# Designing a minibinder against an Actinomycetospora DUF7674 protein

How does a small helical protein grip a surface that is both acidic and greasy? Carboxylates give up water reluctantly unless offered a charge or hydrogen bond in return, while nonpolar side chains need partners of matching shape. Both line this site on our target, a DUF7674 family protein from Actinomycetospora, whose sequence here may be a single domain.

Target: MGSNDDVPINEDDGRRVAEAIAATSSVAGELVRDHEAEHGEILPTLLLDEIGQWFVDTLGRDANACRAVDAVSELYETGDDDIQTIVVTGFLEAMPHVGHTGREVVDQLSGALRAELRGMENRTPN

Starting binder, 64 residues: MRRRREEYRERYLPFFLELLRRGIDRREIRREIIREFKRRGGRDPGDLDLLWQAFLVFRWREAR

Structure prediction before any mutation:
Amino acid sequence: MGSNDDVPINEDDGRRVAEAIAATSSVAGELVRDHEAEHGEILPTLLLDEIGQWFVDTLGRDANACRAVDAVSELYETGDDDIQTIVVTGFLEAMPHVGHTGREVVDQLSGALRAELRGMENRTPN
Amino acid sequence: MRRRREEYRERYLPFFLELLRRGIDRREIRREIIREFKRRGGRDPGDLDLLWQAFLVFRWREAR
Repeated sequence: MGSNDDVPINEDDGRRVAEAIAATSSVAGELVRDHEAEHGEILPTLLLDEIGQWFVDTLGRDANACRAVDAVSELYETGDDDIQTIVVTGFLEAMPHVGHTGREVVDQLSGALRAELRGMENRTPN
Repeated sequence: MRRRREEYRERYLPFFLELLRRGIDRREIRREIIREFKRRGGRDPGDLDLLWQAFLVFRWREAR
């Protein structure tokens, strides 16, 4: 069977993402537990979308959200291709586009995450 | 040589377009995607996360 590579989300990837986020604060831990309770499993891309939304909704002013974002940066910097895809599609694609409300939070991203976002935007200007 | 994510995008494209047309917020979109996945008989959380990835890529491209 000449099938394409199936690349389902690895359960280890979900656990790694969830553990990294939950370790940052009791609030983040609650978010991860609520996520897992709602879905019956960790959906790491959706979880990081939720983290991104939290960071944006609080305008980068919530210390717990910022610590969670630092953990996202570490996941990106130390992760394999699958983890990096999860970070890009979940967290970075939750960031406001240029000119949209909350865009200033992007200035708080780590150098690696900010560079990745800029690359994504250069491939899709506007 | 298609990825499974691309299969989900193709299968769900009319549904994704309807979600964007409705203009509902992200939390409601999340609930709708999960509900539709289950309605179509989906049960594997890994596949649900791939479907979510497919939607996010789609949305990013549509925001051009």

All structures and binding outcomes here are computed from modelled interfaces, not measured. Substitutions are always in the binder, and each trial starts from the best design so far.

## 1. p.Arg5Glu

Arg5, in the binder's first helix, grazes target Thr85 and Thr89. The p.Arg5Glu variant is predicted to perform worse than the best design so far, still the starting sequence. It has no reliable placement on the target, so its contacts cannot be read. Reversing a positive charge near an acidic surface may introduce repulsion.

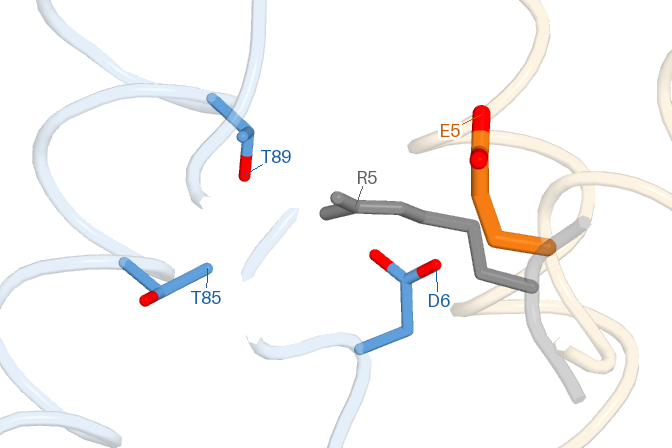
Close-up of p.Arg5Glu with target Asp6, Thr85 and Thr89, showing the old side chain in gray, the new in orange and target residues in blue. Dashes in these pictures mark polar contacts in a single prediction; some don't hold up in repeat predictions, and the text doesn't count them.

## 2. p.Leu48Phe

Leu48, in the binder's third helix, rests against target Leu43. Modelling suggests that p.Leu48Phe leaves the binder holding the target less tightly. The resulting complex is uncertain. Both side chains are nonpolar, so the rigid ring's shape is the likelier problem.

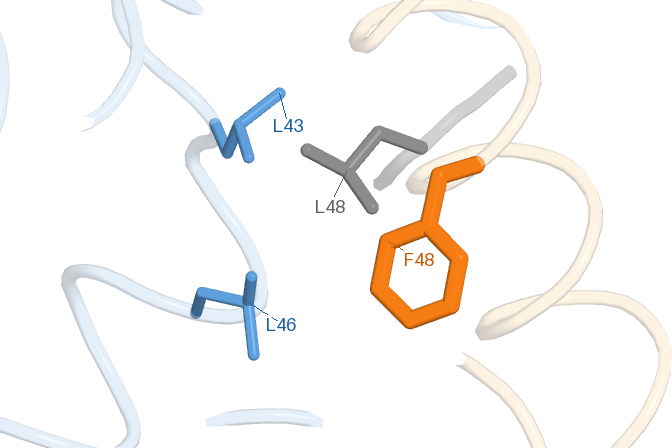
Close-up of p.Leu48Phe with target Leu43 and Leu46.

## 3. p.Trp52Lys and p.Arg64Ala

The binder's Trp52, in helix 3, covers target Thr45 and Leu46, while its terminal Arg64 brushes target Asn126. Together, these substitutions are a predicted setback for binding. No dependable binding mode emerges. Lysine probably covers a nonpolar patch less well than tryptophan's broad ring, though neither change is tested alone.

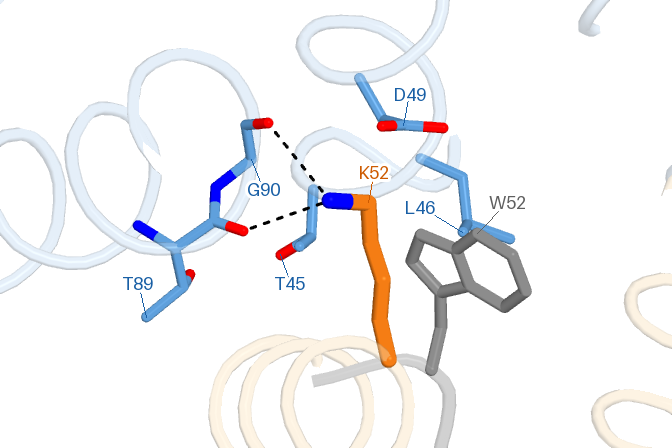
Close-up of p.Trp52Lys with target Thr45, Leu46, Asp49, Thr89 and Gly90.

## 4. p.Arg59Gln

Arg59, late in the binder's third helix, makes only glancing contact with target Glu93. Evaluated computationally, p.Arg59Gln hurts binding. The variant's position is unresolved. Charges attract at a distance, so arginine may contribute more than its light contact implies.

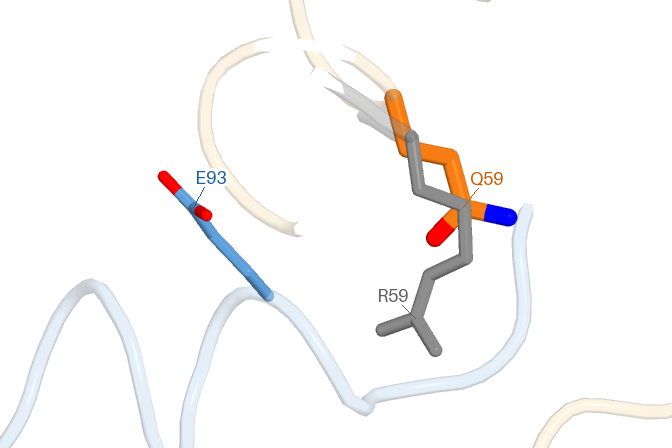
Close-up of p.Arg59Gln with target Glu93.

## 5. p.Gly46Ile and p.Trp52Leu

Gly46, early in the binder's third helix, has no persistent target contact, while Trp52 lies on target Thr45 and Leu46. This variant is predicted to perform worse than the best design so far. Its docking is unreliable. Leucine offers less surface than tryptophan, and isoleucine may crowd a spot that suits glycine, but the effects cannot be separated.

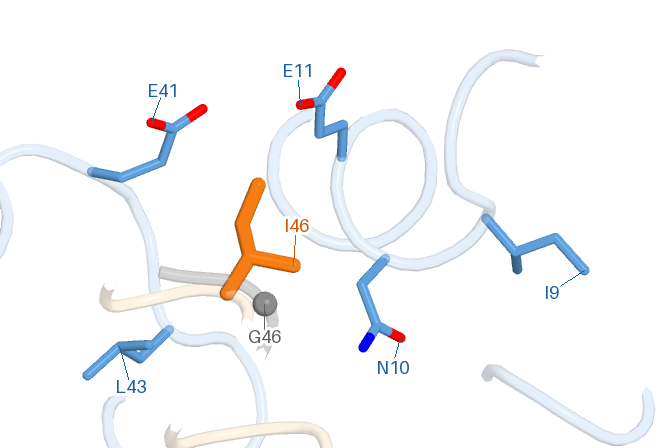
Close-up of p.Gly46Ile with target Ile9, Asn10, Glu11, Glu41 and Leu43.

## 6. p.Asp49Leu and p.Ala63Val

The binder's Asp49, in helix 3, nestles against target Leu43, Pro44 and Thr45, hydrogen bonding to the Thr45 side chain and the backbone of Thr45 and Leu46. Binder Ala63, at that helix's end, skims target His97. The pair is predicted to leave the binder attached far less tightly. No trustworthy complex results. Leucine cannot make aspartate's hydrogen bonds, which is the likely cost, although Val63 may contribute.

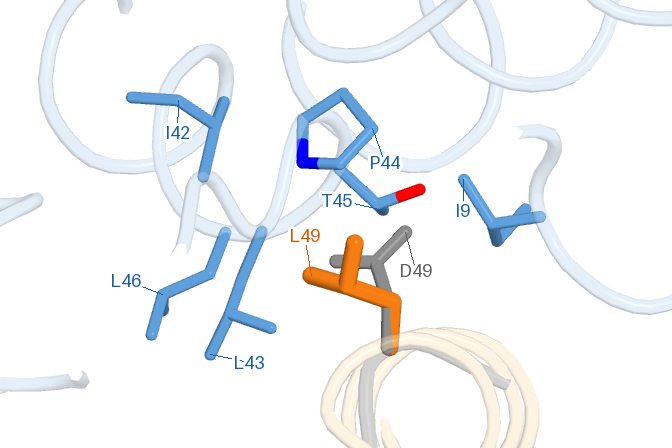
Close-up of p.Asp49Leu, with the variant laid onto the earlier design's pose, showing target Ile9, Leu43, Pro44, Thr45 and Leu46.

## 7. p.Trp60Phe

Trp60, near the end of the binder's third helix, lies among target Glu93, His97, Met120 and Glu121 and hydrogen bonds to Thr124. Introduced here, p.Trp60Phe is an expected setback for binding. The variant cannot be placed with confidence. Phenylalanine is smaller and lacks the indole NH, so aromatic character alone seems insufficient.

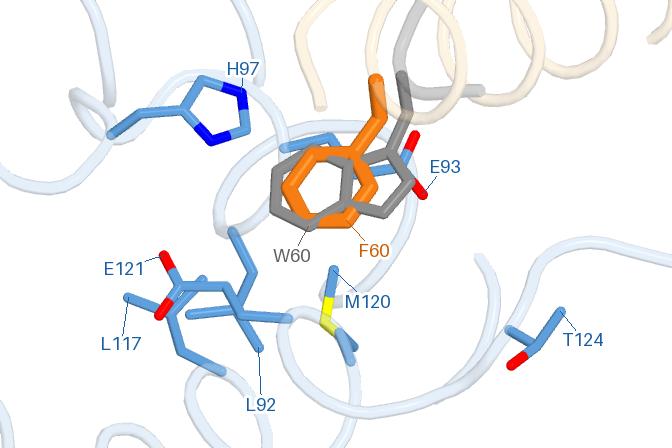
Close-up of p.Trp60Phe with target Glu93, His97, Leu117, Met120, Glu121 and Thr124.

## 8. p.Leu48His and p.Ala63Ile

Binder Leu48 leans on target Leu43, and binder Ala63 just reaches target His97. In the calculations, this pair hurts binding. The interface is again ill defined. Histidine, like phenylalanine, may fit poorly where leucine sits, though the added bulk of Ile63 could also matter.

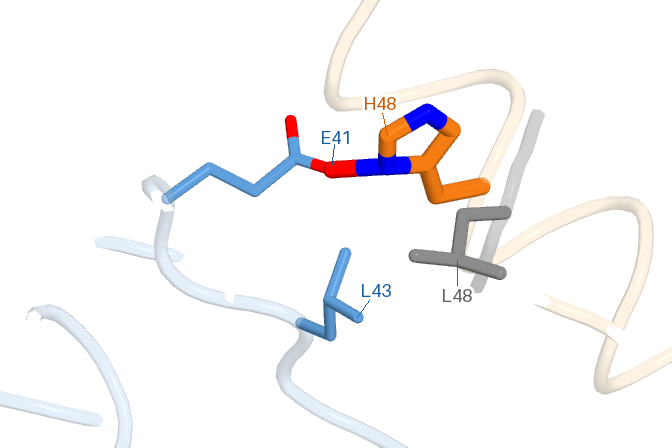
Close-up of p.Leu48His with target Glu41 and Leu43.

## 9. p.Arg59Asn

Binder Arg59 sits at the edge of contact with target Glu93. The p.Arg59Asn variant is predicted to perform worse than the best design so far. It finds no convincing orientation. Both neutral amides give the same result, suggesting that arginine's charge or reach matters.

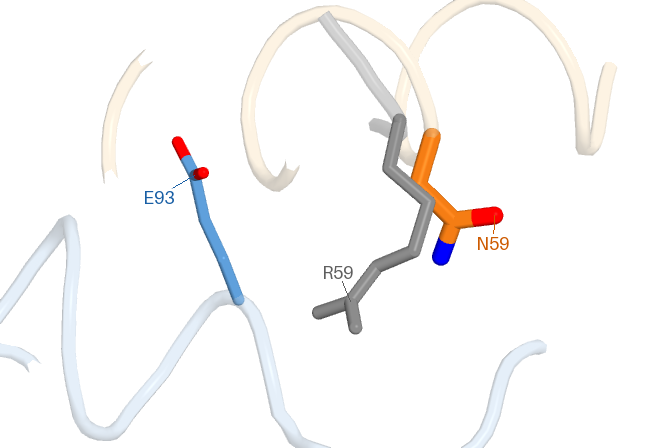
Close-up of p.Arg59Asn with target Glu93.

## 10. p.Leu56Met

Leu56, midway along the binder's third helix, presses on target Thr89. The prediction is that p.Leu56Met leaves the binder gripping the target much more tightly, and it is carried forward.

Met56 keeps Thr89 and also reaches target Asp49, Glu93 and Ala94. Its longer, unbranched chain can probably thread into space that leucine cannot fill. Elsewhere, target Asp5 gains contact and a salt bridge with binder Arg3, and a backbone hydrogen bond with binder Arg4.

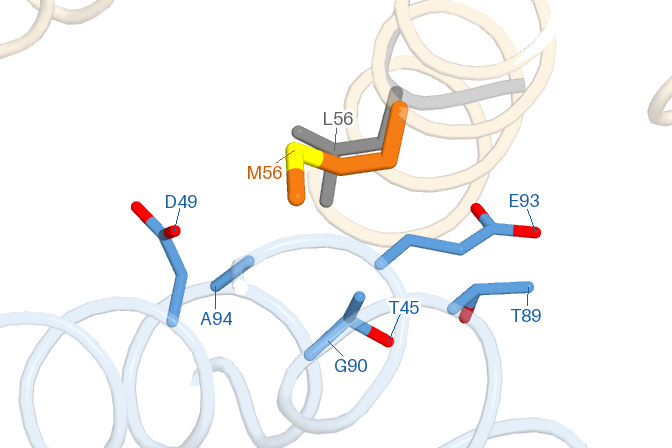
Close-up of p.Leu56Met with target Thr45, Asp49, Thr89, Gly90, Glu93 and Ala94.

## 11. p.Met56Asn

The binder's Met56 spans target Asp49, Thr89, Glu93 and Ala94. Introduced into this design, p.Met56Asn is a large predicted setback. A well-defined complex is lost. Asparagine is short and polar, which supports the inference that this position needs nonpolar reach.

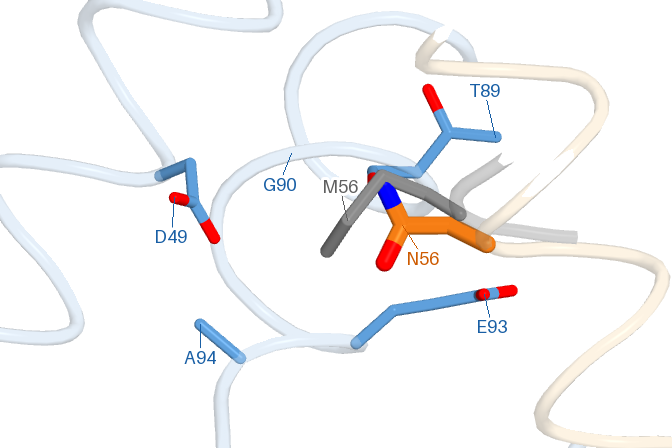
Close-up of p.Met56Asn with target Asp49, Thr89, Gly90, Glu93 and Ala94.

## 12. p.Trp60Arg

Binder Trp60 now touches target Leu117 as well as Glu93, His97, Met120 and Glu121, and still hydrogen bonds to Thr124. When evaluated, p.Trp60Arg hurts predicted binding severely. No credible arrangement is found. Arginine complements the nearby glutamates in charge, but probably cannot replace the ring's broad packing.

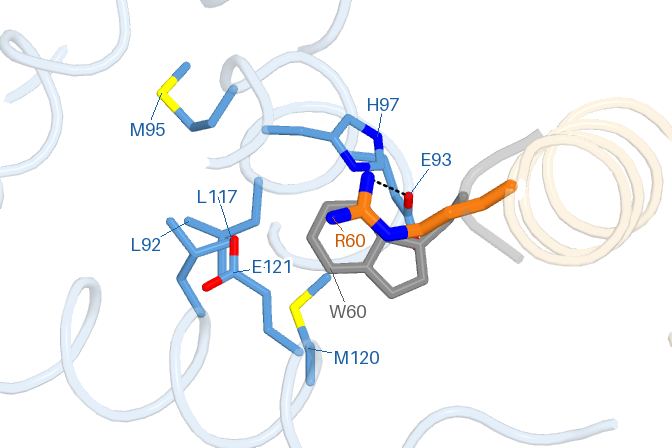
Close-up of p.Trp60Arg with target Leu92, Glu93, His97, Leu117, Met120 and Glu121.

## 13. p.Asp49Thr

Binder Asp49 contacts target Ile9, Leu43, Pro44 and Thr45, retaining its hydrogen bonds to Thr45 and Leu46. The p.Asp49Thr variant is predicted to perform far worse than the best design so far. Its placement is doubtful. A carboxylate can accept hydrogen bonds from neighboring backbone NH groups, capping a helix, and threonine's shorter hydroxyl-bearing side chain probably cannot reproduce that geometry here.

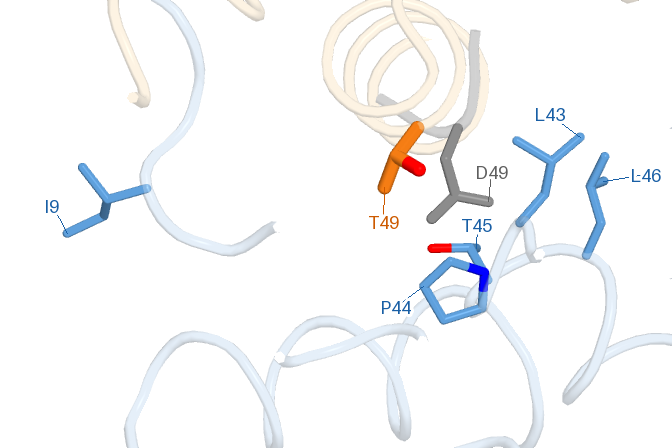
Close-up of p.Asp49Thr with target Ile9, Leu43, Pro44, Thr45 and Leu46.

## 14. p.Ile33Val and p.Val57Ile

Ile33, in the binder's second helix, has no lasting target contact. Val57, in its third, shares a backbone-mediated hydrogen bond with target Glu93. The pair is expected to leave the binder holding more tightly, and both substitutions join Met56 in the best design so far.

Val33 still makes no steady contact. Ile57 keeps the hydrogen bond and meets target Thr89, which Met56 relinquishes. Binder Arg3 trades its salt bridge with target Asp5 for a backbone hydrogen bond, Arg4 bonds to the target's Asp6 backbone, and binder Glu7 comes near that like-charged Asp6. Isoleucine's extra carbon may improve packing, but neither substitution can be credited alone.

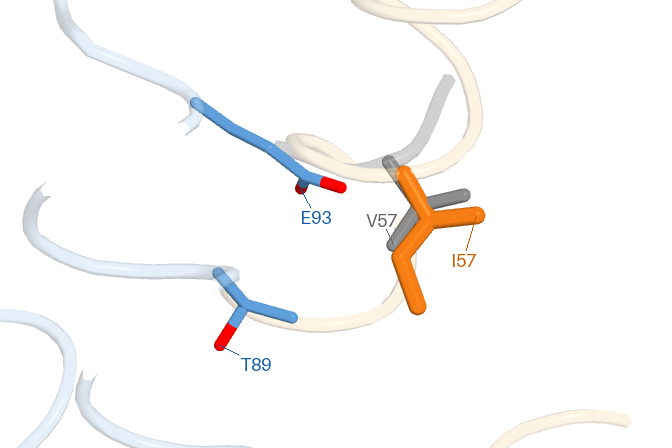
Close-up of p.Val57Ile with target Thr89 and Glu93.

## 15. p.Arg30Lys and p.Trp60Arg

Arg30, in the binder's second helix, rests on target Leu46. Binder Trp60 contacts target Glu93, His97, Leu117, Met120, Glu121 and Thr124. Together, these substitutions are a major setback for predicted binding.

Lys30 keeps Leu46 and adds a salt bridge to target Asp49. Arg60 retains Met120 and, like binder Arg59, pairs with target Glu93, but it loses the other contacts and approaches the target's positive Arg123. Binder Asp44 nears the like-charged target Glu41, and binder Arg3 and Arg4 lose backbone bonds to target Asp5. The new salt bridges apparently cannot repay these costs; the lysine's own effect is unknown.

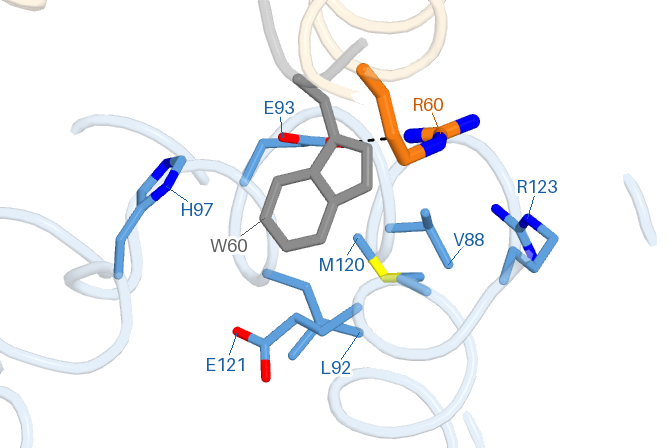
Close-up of p.Trp60Arg with target Glu93, His97, Met120, Glu121 and Arg123.

## 16. p.Asp47Ser and p.Leu50Lys

Early in the binder's third helix, Asp47 touches target Pro8, and Leu50 covers target Pro8 and Ile9. The computed evaluation finds that this pair hurts binding greatly.

Ser47 has no steady partner, and Lys50 keeps only Ile9. Binder Arg3 also loses its backbone bond to target Asp5, and Met56 leaves target Ala94. Uncovering Pro8 may loosen the hold on the target's N-terminal segment, though either substitution could be responsible.

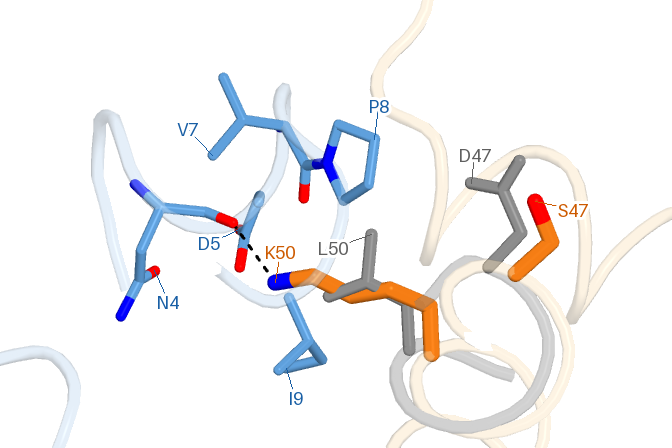
Close-up of p.Leu50Lys and p.Asp47Ser with target Asn4, Asp5, Val7, Pro8 and Ile9.

## 17. p.Trp60Arg

Binder Trp60, lodged among target Glu93, His97, Leu117, Met120, Glu121 and Thr124, is now replaced alone in the design containing Val33 and Ile57. This variant is predicted to perform far worse than the best design so far.

Arg60 touches only target Glu93, with a salt bridge, and Met120. Binder Arg2 gains a bond to the target's Val7 backbone, but binder Met56, Ile57 and Ala63 lose their links to target Ala94, Glu93 and His97, respectively. The tryptophan seems to seat this whole end of the helix, and its replacement is enough for a large predicted loss without Lys30.

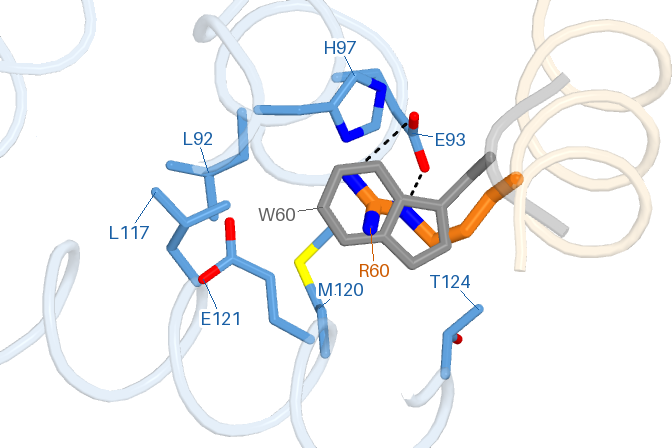
Close-up of p.Trp60Arg with target Glu93, His97, Leu117, Met120, Glu121 and Thr124.

## 18. p.Asp47Glu

Binder Asp47 lies against target Pro8. According to the modelling, p.Asp47Glu leaves the binder attached much less tightly.

Glu47 makes no stable contact, and binder Arg3 and Arg4 lose their backbone bonds to target Asp5. The charge is unchanged, so aspartate's precise fit may matter, as the serine variant also suggests. The contacts do not explain why the effect is so large.

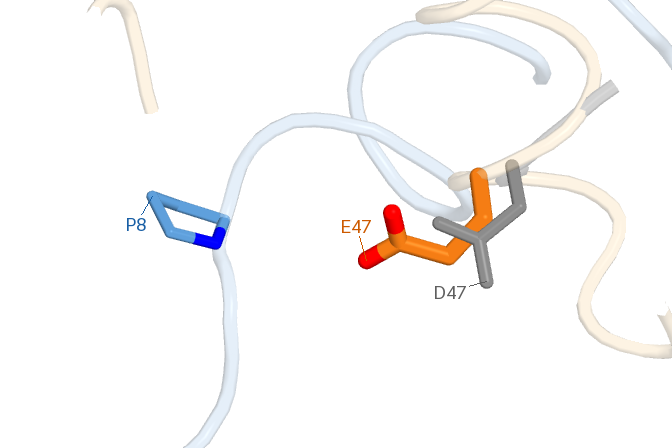
Close-up of p.Asp47Glu with target Pro8.

## 19. p.Arg3Lys and p.Leu50Trp

Arg3, in the binder's first helix, touches target Asp5 and hydrogen bonds with it backbone to backbone. Binder Leu50 sits on target Pro8 and Ile9. Introduced together, the substitutions are a large predicted setback. The complex cannot be modelled reliably. Lysine preserves the charge and backbone of position 3, so tryptophan's bulk is the likelier cause, though this is not tested separately.

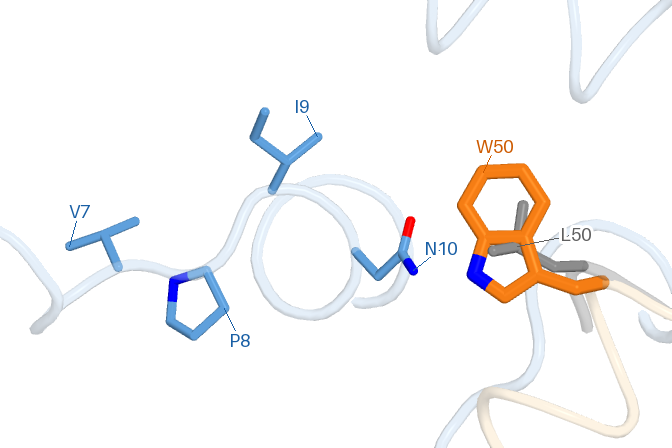
Close-up of p.Leu50Trp with target Val7, Pro8, Ile9 and Asn10.

## The final design and what the target wants

The best design overall comes from trial 14 and carries p.Ile33Val, p.Leu56Met and p.Val57Ile. It is predicted to bind far better than the starting design, with a confidently modelled interface.

Final binder: MRRRREEYRERYLPFFLELLRRGIDRREIRREVIREFKRRGGRDPGDLDLLWQAFMIFRWREAR

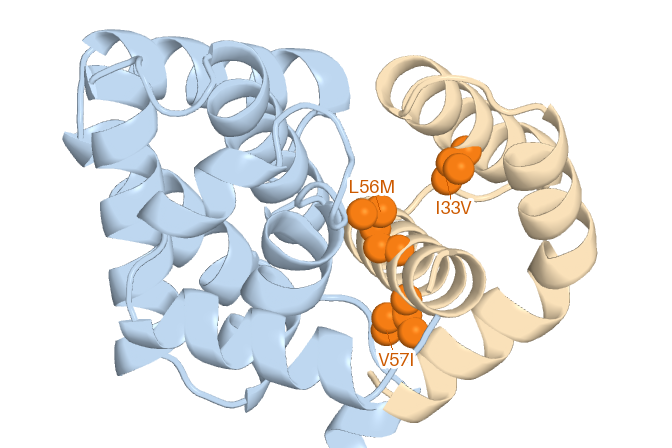
The whole final complex, with the target in pale blue, the binder in pale orange and side chains that differ from the start as orange spheres.

The predictions favor an interface carried by the binder's third helix. At one end, they favor Asp49 for its hydrogen bonds to target Thr45 and Leu46, with Leu48 against target Leu43. At the other, they favor Trp60, filling the surface around target His97 and Met120 and bonding to Thr124. Between them, position 56 does best with methionine's flexible, nonpolar reach toward target Glu93 and Ala94. Ile57 with Val33 is favored as a pair.

Around this core, the predictions favor Asp47 beside target Pro8 and arginine at binder positions 5 and 59. Leu50 and Trp52 also look worth keeping, though they change only in paired substitutions. The binder's Arg26 and Arg27 form untested salt bridges to target Asp49 and Asp57, and its N-terminal backbone holds the target around Asp5.

The predictions argue against rings at binder position 48, a short polar residue at 56, and even conservative replacements for Asp47 or Trp60. Acidic as this target is, they do not favor giving up a well-fitted ring to gain a salt bridge.